# Editing a minibinder against a Flavobacterium TonB-dependent receptor

A loop phenylalanine, two positions along from an aspartate, marked the binding site on this target, a TonB-dependent receptor from Flavobacterium. The site also took in several loop tyrosines, acidic strand residues and a helical stretch.

Target sequence, possibly a single domain of the receptor: MKKIISLFFCHLAILSFGQEAATKSKVIRGFVFDNSYYASIPLPAVEIPIEIIGMERKTKTDNDGKFEIEAKEGDVLIIHDAFIKTQKILITDKNCYEINLGTVIESYPIYFQSKKVARQNSRYYRKLVKKVMKKIESGFYNCLD

Starting design, an 89-residue minibinder: GFEEALEELLEYLKNEFGFSDDEIEEVREMLEENKASKDDLSEEGFQELAGQYFVVIVYVIKIKARKNNVSKEKFDKAVDLLQQVIQSA

The predicted pose of the binder on its target:
């Protein structure tokens, strides 16, 4: 009786070990936007550092505000640079994260704080907004978990 | 005046943020277009257009600052210089 019970517990320990290893790491992705602009839409946060707290693993967003990084459930992303308020994001069972940031530029002249869509059109401003709007409308920024 | 403020901003962006000559000329063109529009717009219309140029230029400054590891202090100075150019227009 005692030998049979001991052998049974050894098989259970082996199964627990294999199950734990299978759930450790995944590649997550996300999109980072800066909502502090006077633009009529959020703008992608480009070249912003992304890292996992307590690890050496780091990346940056691309020209579309997109990032990919290896992480596991329970990890905490930190998103910061000299220009934004630091954000911490808990990694869950989701594989895609949509992140909206503010800026540390706190003092604009009053005429730069309006969120009204301007009647006057800078061709540079129009090009920037149109490029981002086209990607928003195509579903590029949708998380597809 | 405007021209002195503009040249100070452009020199600072080139030297401290690594703007290329082409990027400097784009910023110059934007700020000269903003100044030129003042005669054709109401005060409110000018302020709205100036805000659009501010958004575009600050957006690029942030990207260059991240790429070149520019400090917050230098970024804040660049924004200050930009505001001086717009206010001097």
């Amino acid at each position: 009786m005692k030998k049979i019970i001991s052998l049974f517990f050894c098989h259970l320990a082996i199964l627990s070990f294999g199950q734990e290893a299978a759930t450790k790491s995944k590649v997550i992705r996300g999109f980072v936007f800066d909502n502090s602009y006077y633009a009529s839409i959020p703008l992608p946060a480009v070249e912003i550092p992304i890292e996992i707290i307590g690890m050496e693993r780091k990346t940056k967003t691309d020209n579309d505000g997109k990032f990919e990084i290896e992480a596991k459930e329970g990890d905490v992303l930190i998103i910061h640079d000299a220009f934004i308020k630091t954000q911490k994001i808990l990694i869950t069972d989701k594989n895609c994260y949509e992140i909206n940031l503010g800026t540390v530029i706190e003092s604009y002249p009053i005429y730069f704080q309006s969120k009204k869509v301007a009647r006057q059109n800078s061709r540079y401003y129009r090009k920037l907004v149109k490029k981002v709007m086209k990607k928003i409308e195509s579903g590029f920024y949708n998380c597809l978990d | 005046g405007f021209e002195e403020a503009l040249e100070e901003l452009l020199e600072y962006l080139k030297n401290e943020f690594g703007f290329s000559d082409d990027e400097i000329e784009e910023v110059r063109e934007m700020l000269e277009e903003n100044k030129a529009s003042k005669d054709d717009l109401s005060e409110e219309g000018f302020q709205e257009l100036a805000g659009q140029y501010f958004v575009v230029i600050v957006y690029v400054i942030k990207i260059k600052a991240r790429k070149n590891n520019v400090s917050k202090e230098k970024f804040d100075k660049a924004v200050d210089l930009l505001q001086q150019v717009i206010q001097s227009a």

Every verdict on binding came from a computed assessment of a predicted structure, and nothing was measured. Each step edited the best design so far, called the incumbent, and was compared with it.

## 1. E48R

The takeaway for E48R was that predicted binding deteriorated. Glu48, in binder helix 3, had rested against target Ala118, whereas arginine reached target Phe112 and Val117. The binder shifted, and its Val55, Tyr59 and Lys62 all lost contact with target Tyr37. The longer, oppositely charged side chain may thus have cost packing further along the helix.

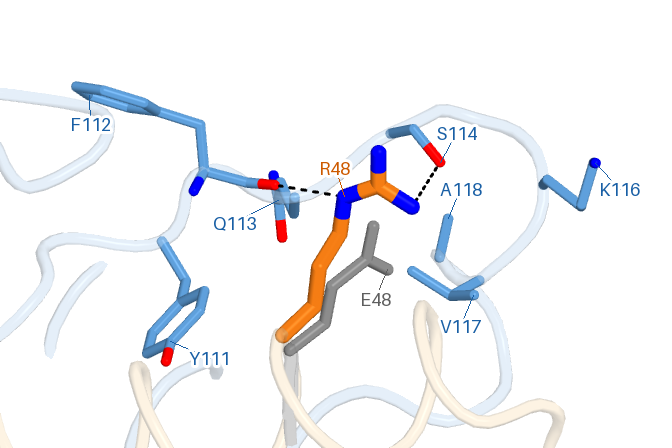
E48R near target Phe112, Val117 and Ala118, with the old side chain in gray, the new one in orange and target residues in blue. Dashes in these pictures mark polar contacts in a single prediction; some don't hold up in repeat predictions, and the text doesn't count them.

## 2. E33Q, R66H and K67N

With E33Q, R66H and K67N, affinity for the target was predicted to fall steeply. In the incumbent, binder Glu33 and Arg66 formed salt bridges with target Arg123 and Asp81, respectively, and binder Lys67 lay against target Glu47. The variant could not be placed reliably. Loss of complementary charge was a plausible cause, though no single edit could be blamed.

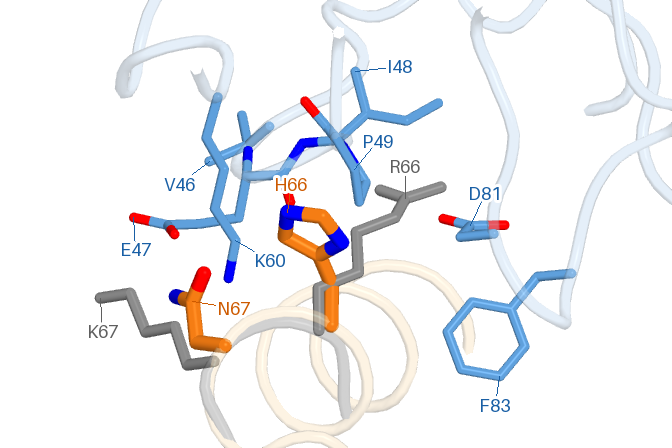
R66H and K67N laid onto the incumbent's pose, near target Val46, Glu47, Asp81 and Phe83.

## 3. E48R and F54Q

The variant carrying E48R and F54Q seemed, as modelled, to bind less strongly than the incumbent. Binder position 48 exchanged target Ala118 for Tyr111, and Gln54 gave up the phenylalanine's contacts with target Tyr108 and Phe112. A new salt bridge from binder Arg66 to target Asp34 did not compensate. Because E48R had been unfavorable alone, the effect of F54Q remained unclear.

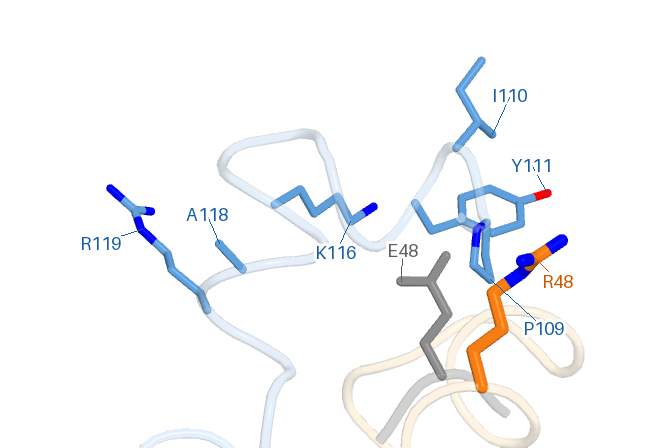
E48R beside target Pro109, Tyr111 and Ala118.

## 4. D76N and Q83D

For D76N and Q83D, both in binder helix 4, the result was improved predicted binding. Position 76 made no lasting target contact before or after. Binder Asp83 stayed against target Pro109 and added a hydrogen bond to target Tyr111, while binder Phe54 gained Pro109 and binder Glu48 left target Ala118. A carboxylate is a good partner for a tyrosine hydroxyl, which may have helped, but the edits were not separated. Both were carried forward.

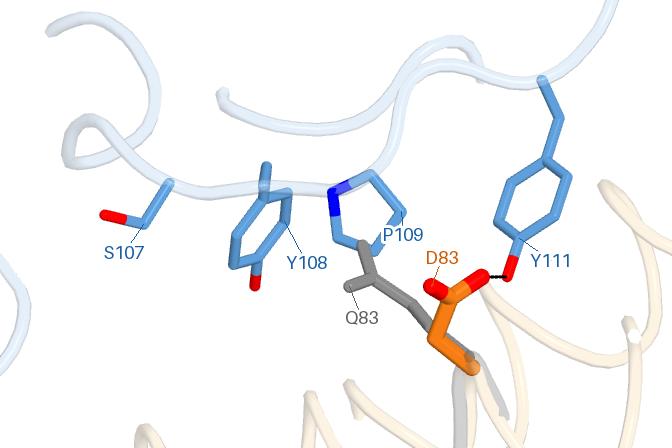
Q83D beside target Tyr108, Pro109 and Tyr111.

## 5. M30R, E48S and R66K

Given M30R, E48S and R66K, affinity was expected to decrease sharply. Binder Met30 had touched target Tyr124, and binder Glu48 target Phe112. Binder Arg66 had paired with target Asp81, hydrogen-bonded to the backbone of target Val46 and lain along target Glu47 and Ile48. No dependable arrangement emerged for the variant. Charging a hydrophobic contact and removing arginine's branched hydrogen-bonding group could both have contributed.

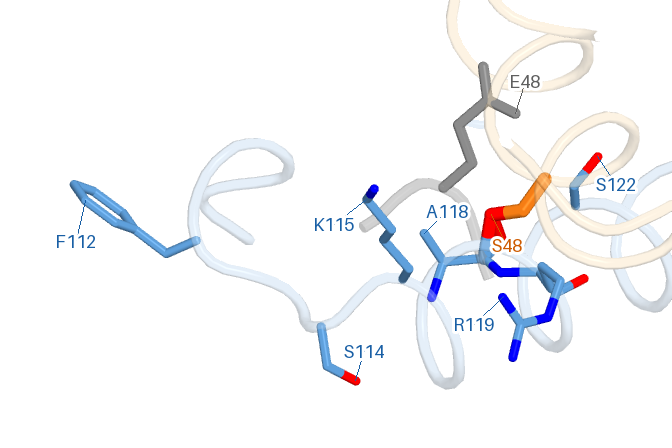
E48S near target Phe112, Ser114 and Ala118.

## 6. V55D, I63S and R66K

The design with V55D, I63S and R66K appeared in the prediction to bind less strongly than the incumbent. Binder Val55 had sat against target Tyr37 and Tyr125; aspartate left Tyr125 and hydrogen-bonded to the target backbone at Tyr37, Tyr38 and Ala39. Binder Ser63 lost target Val46, while Lys66 kept the bridge to target Asp81.

The binder moved, losing its salt bridge to target Arg123 and its hydrogen bond to the backbone of target Ser122. The new polar contacts apparently did not repay what was lost.

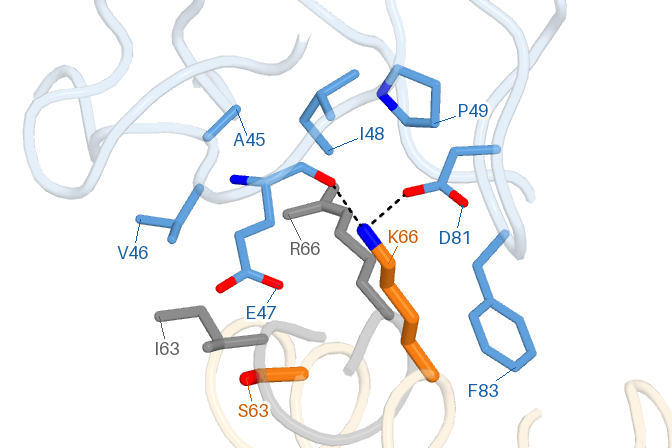
R66K and I63S near target Val46, Glu47 and Asp81.

## 7. V70I and D83Q

The upshot of V70I and D83Q was poorer predicted binding. Position 70, in a binder loop, only grazed the target around Ala82 in either form. Binder Gln83 lay against target Pro109 and Tyr111 without the aspartate's hydrogen bond, and binder Phe54 and Ile86 switched from target Tyr111 to Phe112. This was consistent with a preference for aspartate at position 83, although V70I might have shared responsibility.

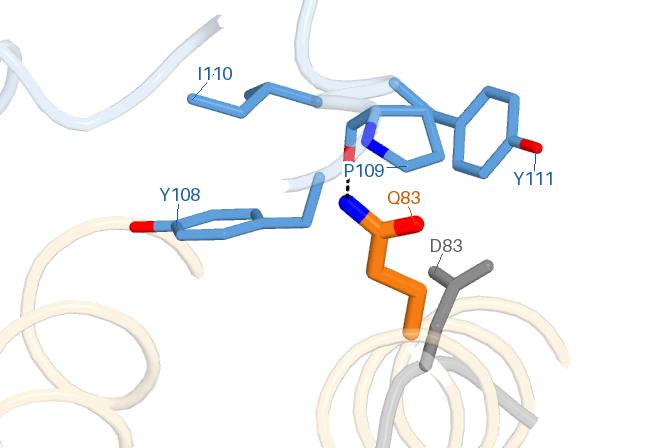
D83Q beside target Pro109 and Tyr111.

## 8. Y53H, F54Q and Q87P

With Y53H, F54Q and Q87P, affinity was predicted to increase. Binder His53 kept the tyrosine's contact with target Ser122 and added a hydrogen bond to it, as suits an imidazole beside a serine. Binder Gln54 surrendered packing against target Tyr108, Pro109 and Tyr111, and position 87 lost a glancing contact with Tyr111.

Elsewhere, binder Glu26 reached target Tyr124, but binder Glu33 lost its bridge to target Arg123, and binder Asp83 its hydrogen bond. These mixed changes did not clearly explain the gain. All three edits entered the incumbent.

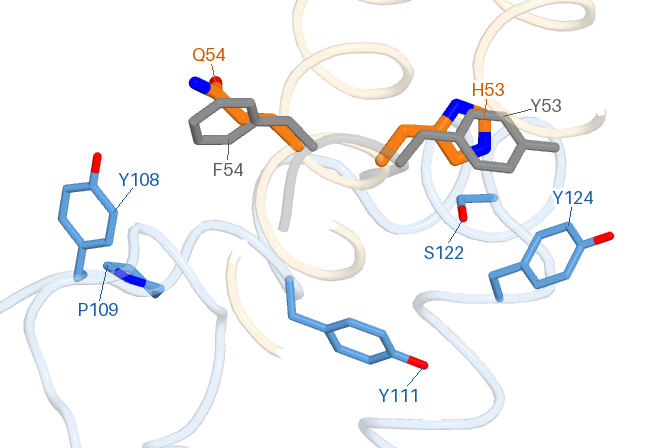
F54Q and Y53H with target Tyr108, Pro109, Tyr111 and Ser122.

## 9. E29Q and K67A

The variant with E29Q and K67A seemed, by computation, to bind far less strongly than the incumbent. Glu29, in binder helix 2, had formed a salt bridge with target Arg123 and a hydrogen bond with target Tyr124. Glutamine held neither, and the binder changed position. Binder Ala67 still touched target Glu47 but offered it no opposing charge. Either neutralization could have mattered.

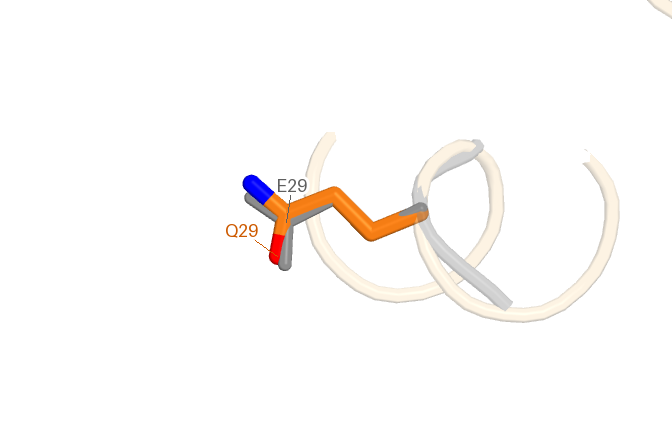
E29Q with the old binder laid onto the new pose, and no target residue near enough to be drawn.

## 10. Q52V

The takeaway for Q52V was weaker predicted binding. Gln52, in binder helix 3, had hydrogen-bonded to the backbone of target Ser122 and packed against target Ser122 and Tyr125. Valine retained only Tyr125. This lone edit suggested that the position needed glutamine's reach and polar amide.

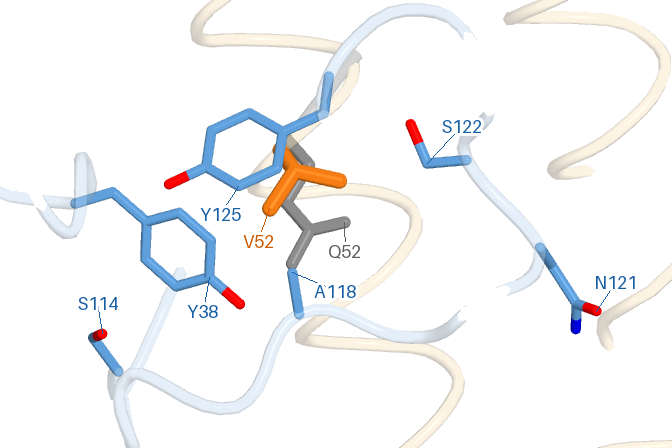
Q52V near target Asn121, Ser122 and Tyr125.

## 11. Y59R, K62R and R66K

Under Y59R, K62R and R66K, affinity was expected to drop greatly. Binder Tyr59 had nestled among target Tyr37, Leu43 and Leu128 and hydrogen-bonded to the backbone of target Pro44. Binder Lys62 and Arg66 had bridged to target Asp34 and Asp81, respectively. The variant's placement was too uncertain to interpret, but a charge in the largely hydrophobic surroundings of position 59, or altered salt-bridge geometry, might have been costly.

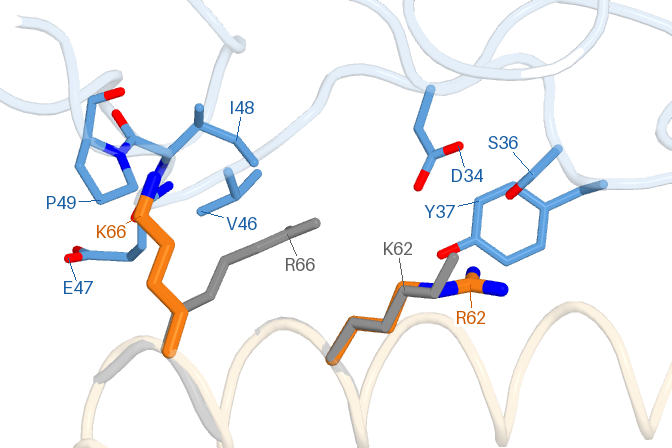
R66K and K62R laid onto the incumbent's pose, near target Asp34, Tyr37, Val46 and Glu47.

## 12. E48Y, I63V and R66M

The design bearing E48Y, I63V and R66M appeared, as modelled, to bind much more weakly than the incumbent. Binder Glu48 had contacted target Ser114, and binder Ile63 target Val46. No trustworthy new contacts were available. Methionine could not reproduce the salt bridge or side-chain hydrogen bond of binder Arg66, a likely penalty that could not be separated from the other edits.

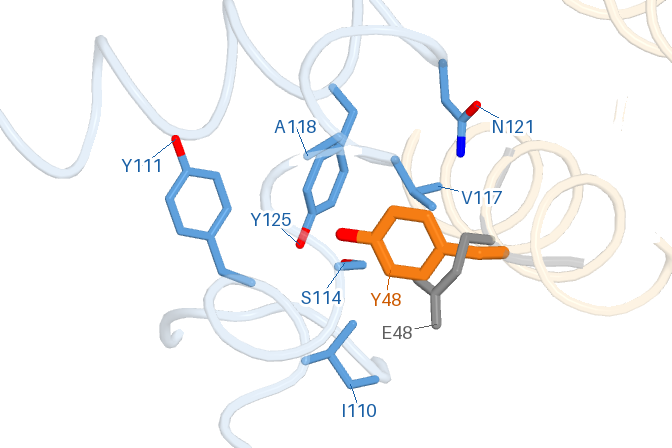
E48Y laid onto the incumbent's pose, near target Tyr111, Ser114 and Ala118.

## 13. V56Q and Y59V

For V56Q and Y59V, the result was a large deterioration in predicted binding. Binder Val56 had pressed against target Tyr124 and Tyr125, one helical turn from binder Tyr59. The prediction settled on no clear complex. Making one position polar and shrinking the other probably disrupted the hydrophobic face of helix 3.

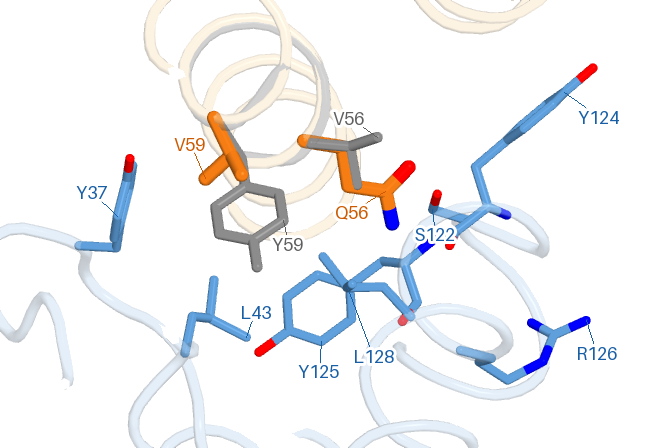
Y59V and V56Q laid onto the incumbent's pose, among target Tyr37, Leu43, Tyr124, Tyr125 and Leu128.

## 14. E48K, L49Y and F75Q

With E48K, L49Y and F75Q, affinity was predicted to decline severely. Binder Glu48 had met target Ser114, binder Leu49 target Asn121 and Ser122, and binder Phe75 the target's loop phenylalanine, Phe83. The variant could not be positioned with confidence, leaving charge reversal, added bulk and lost aromatic packing all as possible causes.

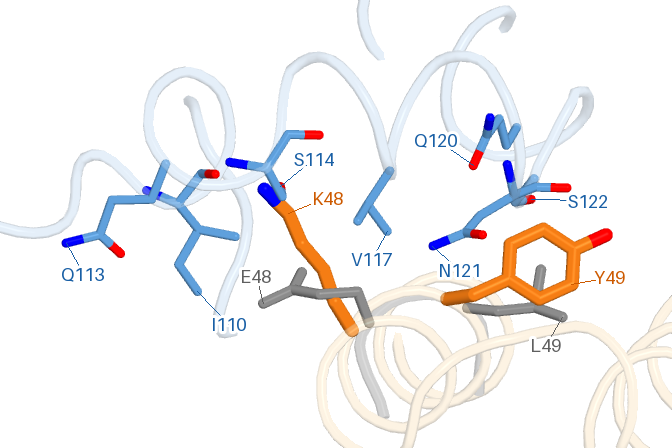
E48K and L49Y laid onto the incumbent's pose, near target Ser114, Asn121 and Ser122.

## 15. K62M

The K62M variant seemed in the prediction to bind more strongly than the incumbent. Lys62, in binder helix 3, had bridged to target Asp34, hydrogen-bonded to target Ser36 and touched target Tyr37. Methionine traded these for target Phe83. Binder Arg66 and Lys72 also closed onto that ring, although Arg66 lost its backbone hydrogen bond to target Val46.

Covering the phenylalanine with a flexible, nonpolar chain was plausibly worth more than polar contacts that must compete with water. The edit was carried forward.

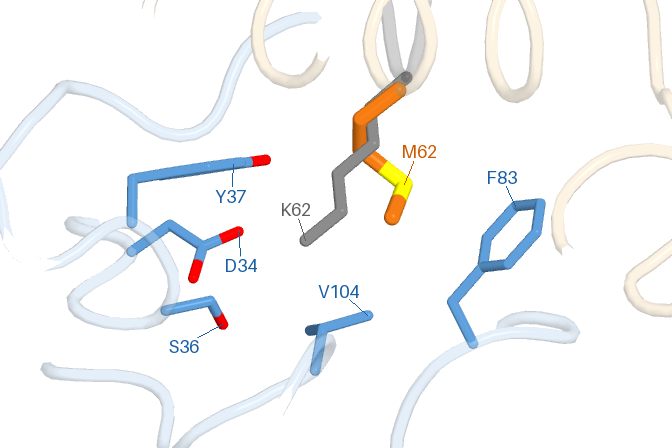
K62M with target Asp34, Ser36, Tyr37 and Phe83.

## 16. G51M, H53Y and Y59R

The upshot of G51M, H53Y and Y59R was far poorer predicted binding. Binder Met51 merely brushed target Phe112 and Ser114, and binder Tyr53 lacked histidine's hydrogen bond to target Ser122. Binder Arg59 kept most of the tyrosine's contacts, including the backbone hydrogen bond to target Pro44, and binder Glu33 regained its bridge to target Arg123. The contacts did not explain so large a loss, though partly burying arginine's charge may have contributed.

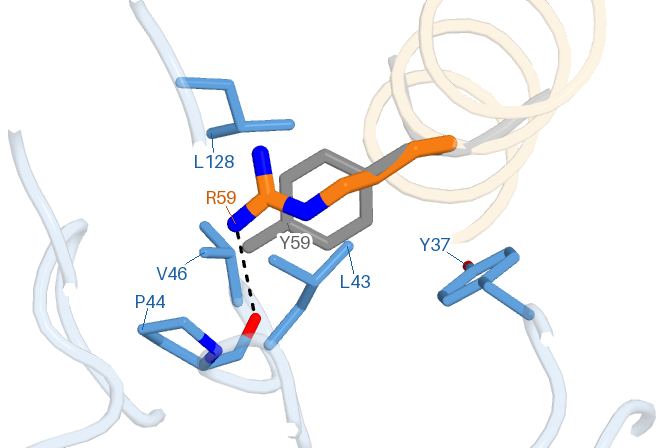
Y59R among target Tyr37, Leu43, Pro44 and Leu128.

## 17. L49S, G51V and K67N

Given L49S, G51V and K67N, affinity was expected to fall a long way. Binder Leu49 had covered target Asn121 and Ser122, binder Lys67 had met target Glu47, and binder Gly51 had no regular partner. Without a reliable structure for the variant, lost packing, lost charge and crowding at position 51 remained conjectures.

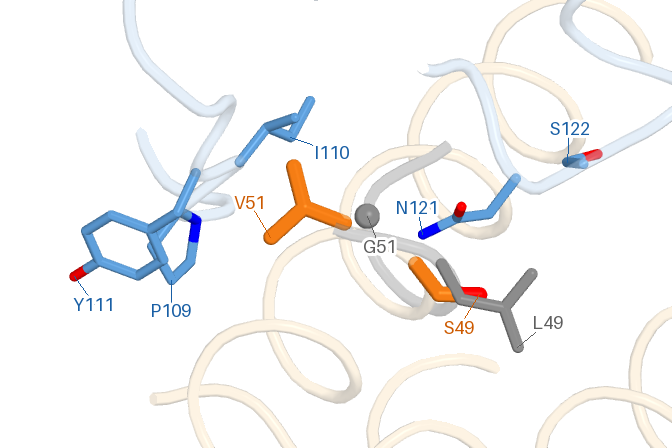
L49S and G51V laid onto the incumbent's pose, near target Tyr111, Asn121 and Ser122.

## 18. Q54E

The Q54E variant appeared, by computation, to bind about as strongly as the incumbent. Both side chains lay against target Tyr108, suggesting that this contact tolerated a negative charge. Binder Glu48 gained a hydrogen bond to the backbone of target Arg119 without evident benefit, and the incumbent was retained.

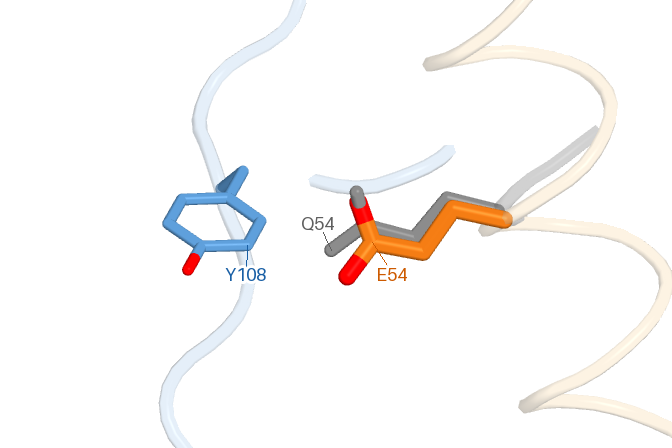
Q54E beside target Tyr108.

## The final design and what the target wanted

The best design came from step 15 and carried Y53H, F54Q, K62M, D76N, Q83D and Q87P. It was predicted to bind far better than the start, with a confidently modelled interface.

Final sequence: GFEEALEELLEYLKNEFGFSDDEIEEVREMLEENKASKDDLSEEGFQELAGQHQVVIVYVIMIKARKNNVSKEKFNKAVDLLDQVIPSA

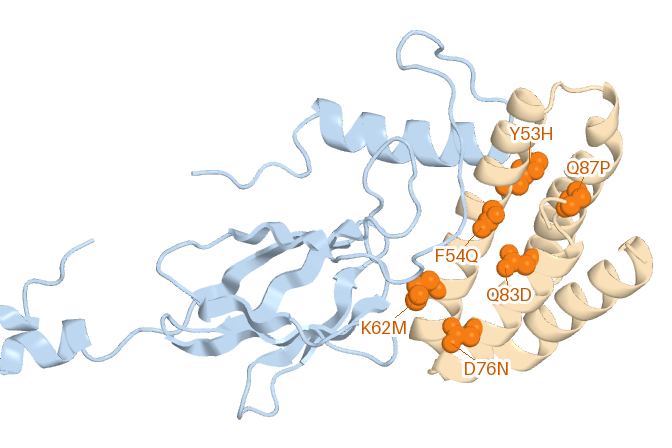
The whole final complex, with the target in pale blue, the binder in pale orange and side chains that differ from the start as orange spheres.

The predictions favored an interface carried by binder helix 3. Nonpolar Val55 and Val56 and aromatic Tyr59 faced target Tyr37, Tyr124, Tyr125 and Leu128, with binder Leu49 and Ile63 extending the packing. Binder Met62 joined Ala65, Arg66, Lys72 and Phe75 around target Phe83. Single edits gave the clearest preferences: methionine over lysine at binder position 62, glutamine over valine at 52, and glutamate over arginine at 48.

Combined edits pointed less directly to binder Arg66 opposite target Asp81, Lys67 beside target Glu47, Glu29 opposite target Arg123, His53 at target Ser122 and Asp83 in helix 4. Binder position 54 accepted glutamine or glutamate. The predictions disfavored every variant that replaced binder Glu48, Tyr59 or Arg66, and those that put polar side chains at 55, 56, 63 or 75. Although those edits mostly came in groups, they argued for keeping the hydrophobic face intact and preserving the charge pairs at its ends.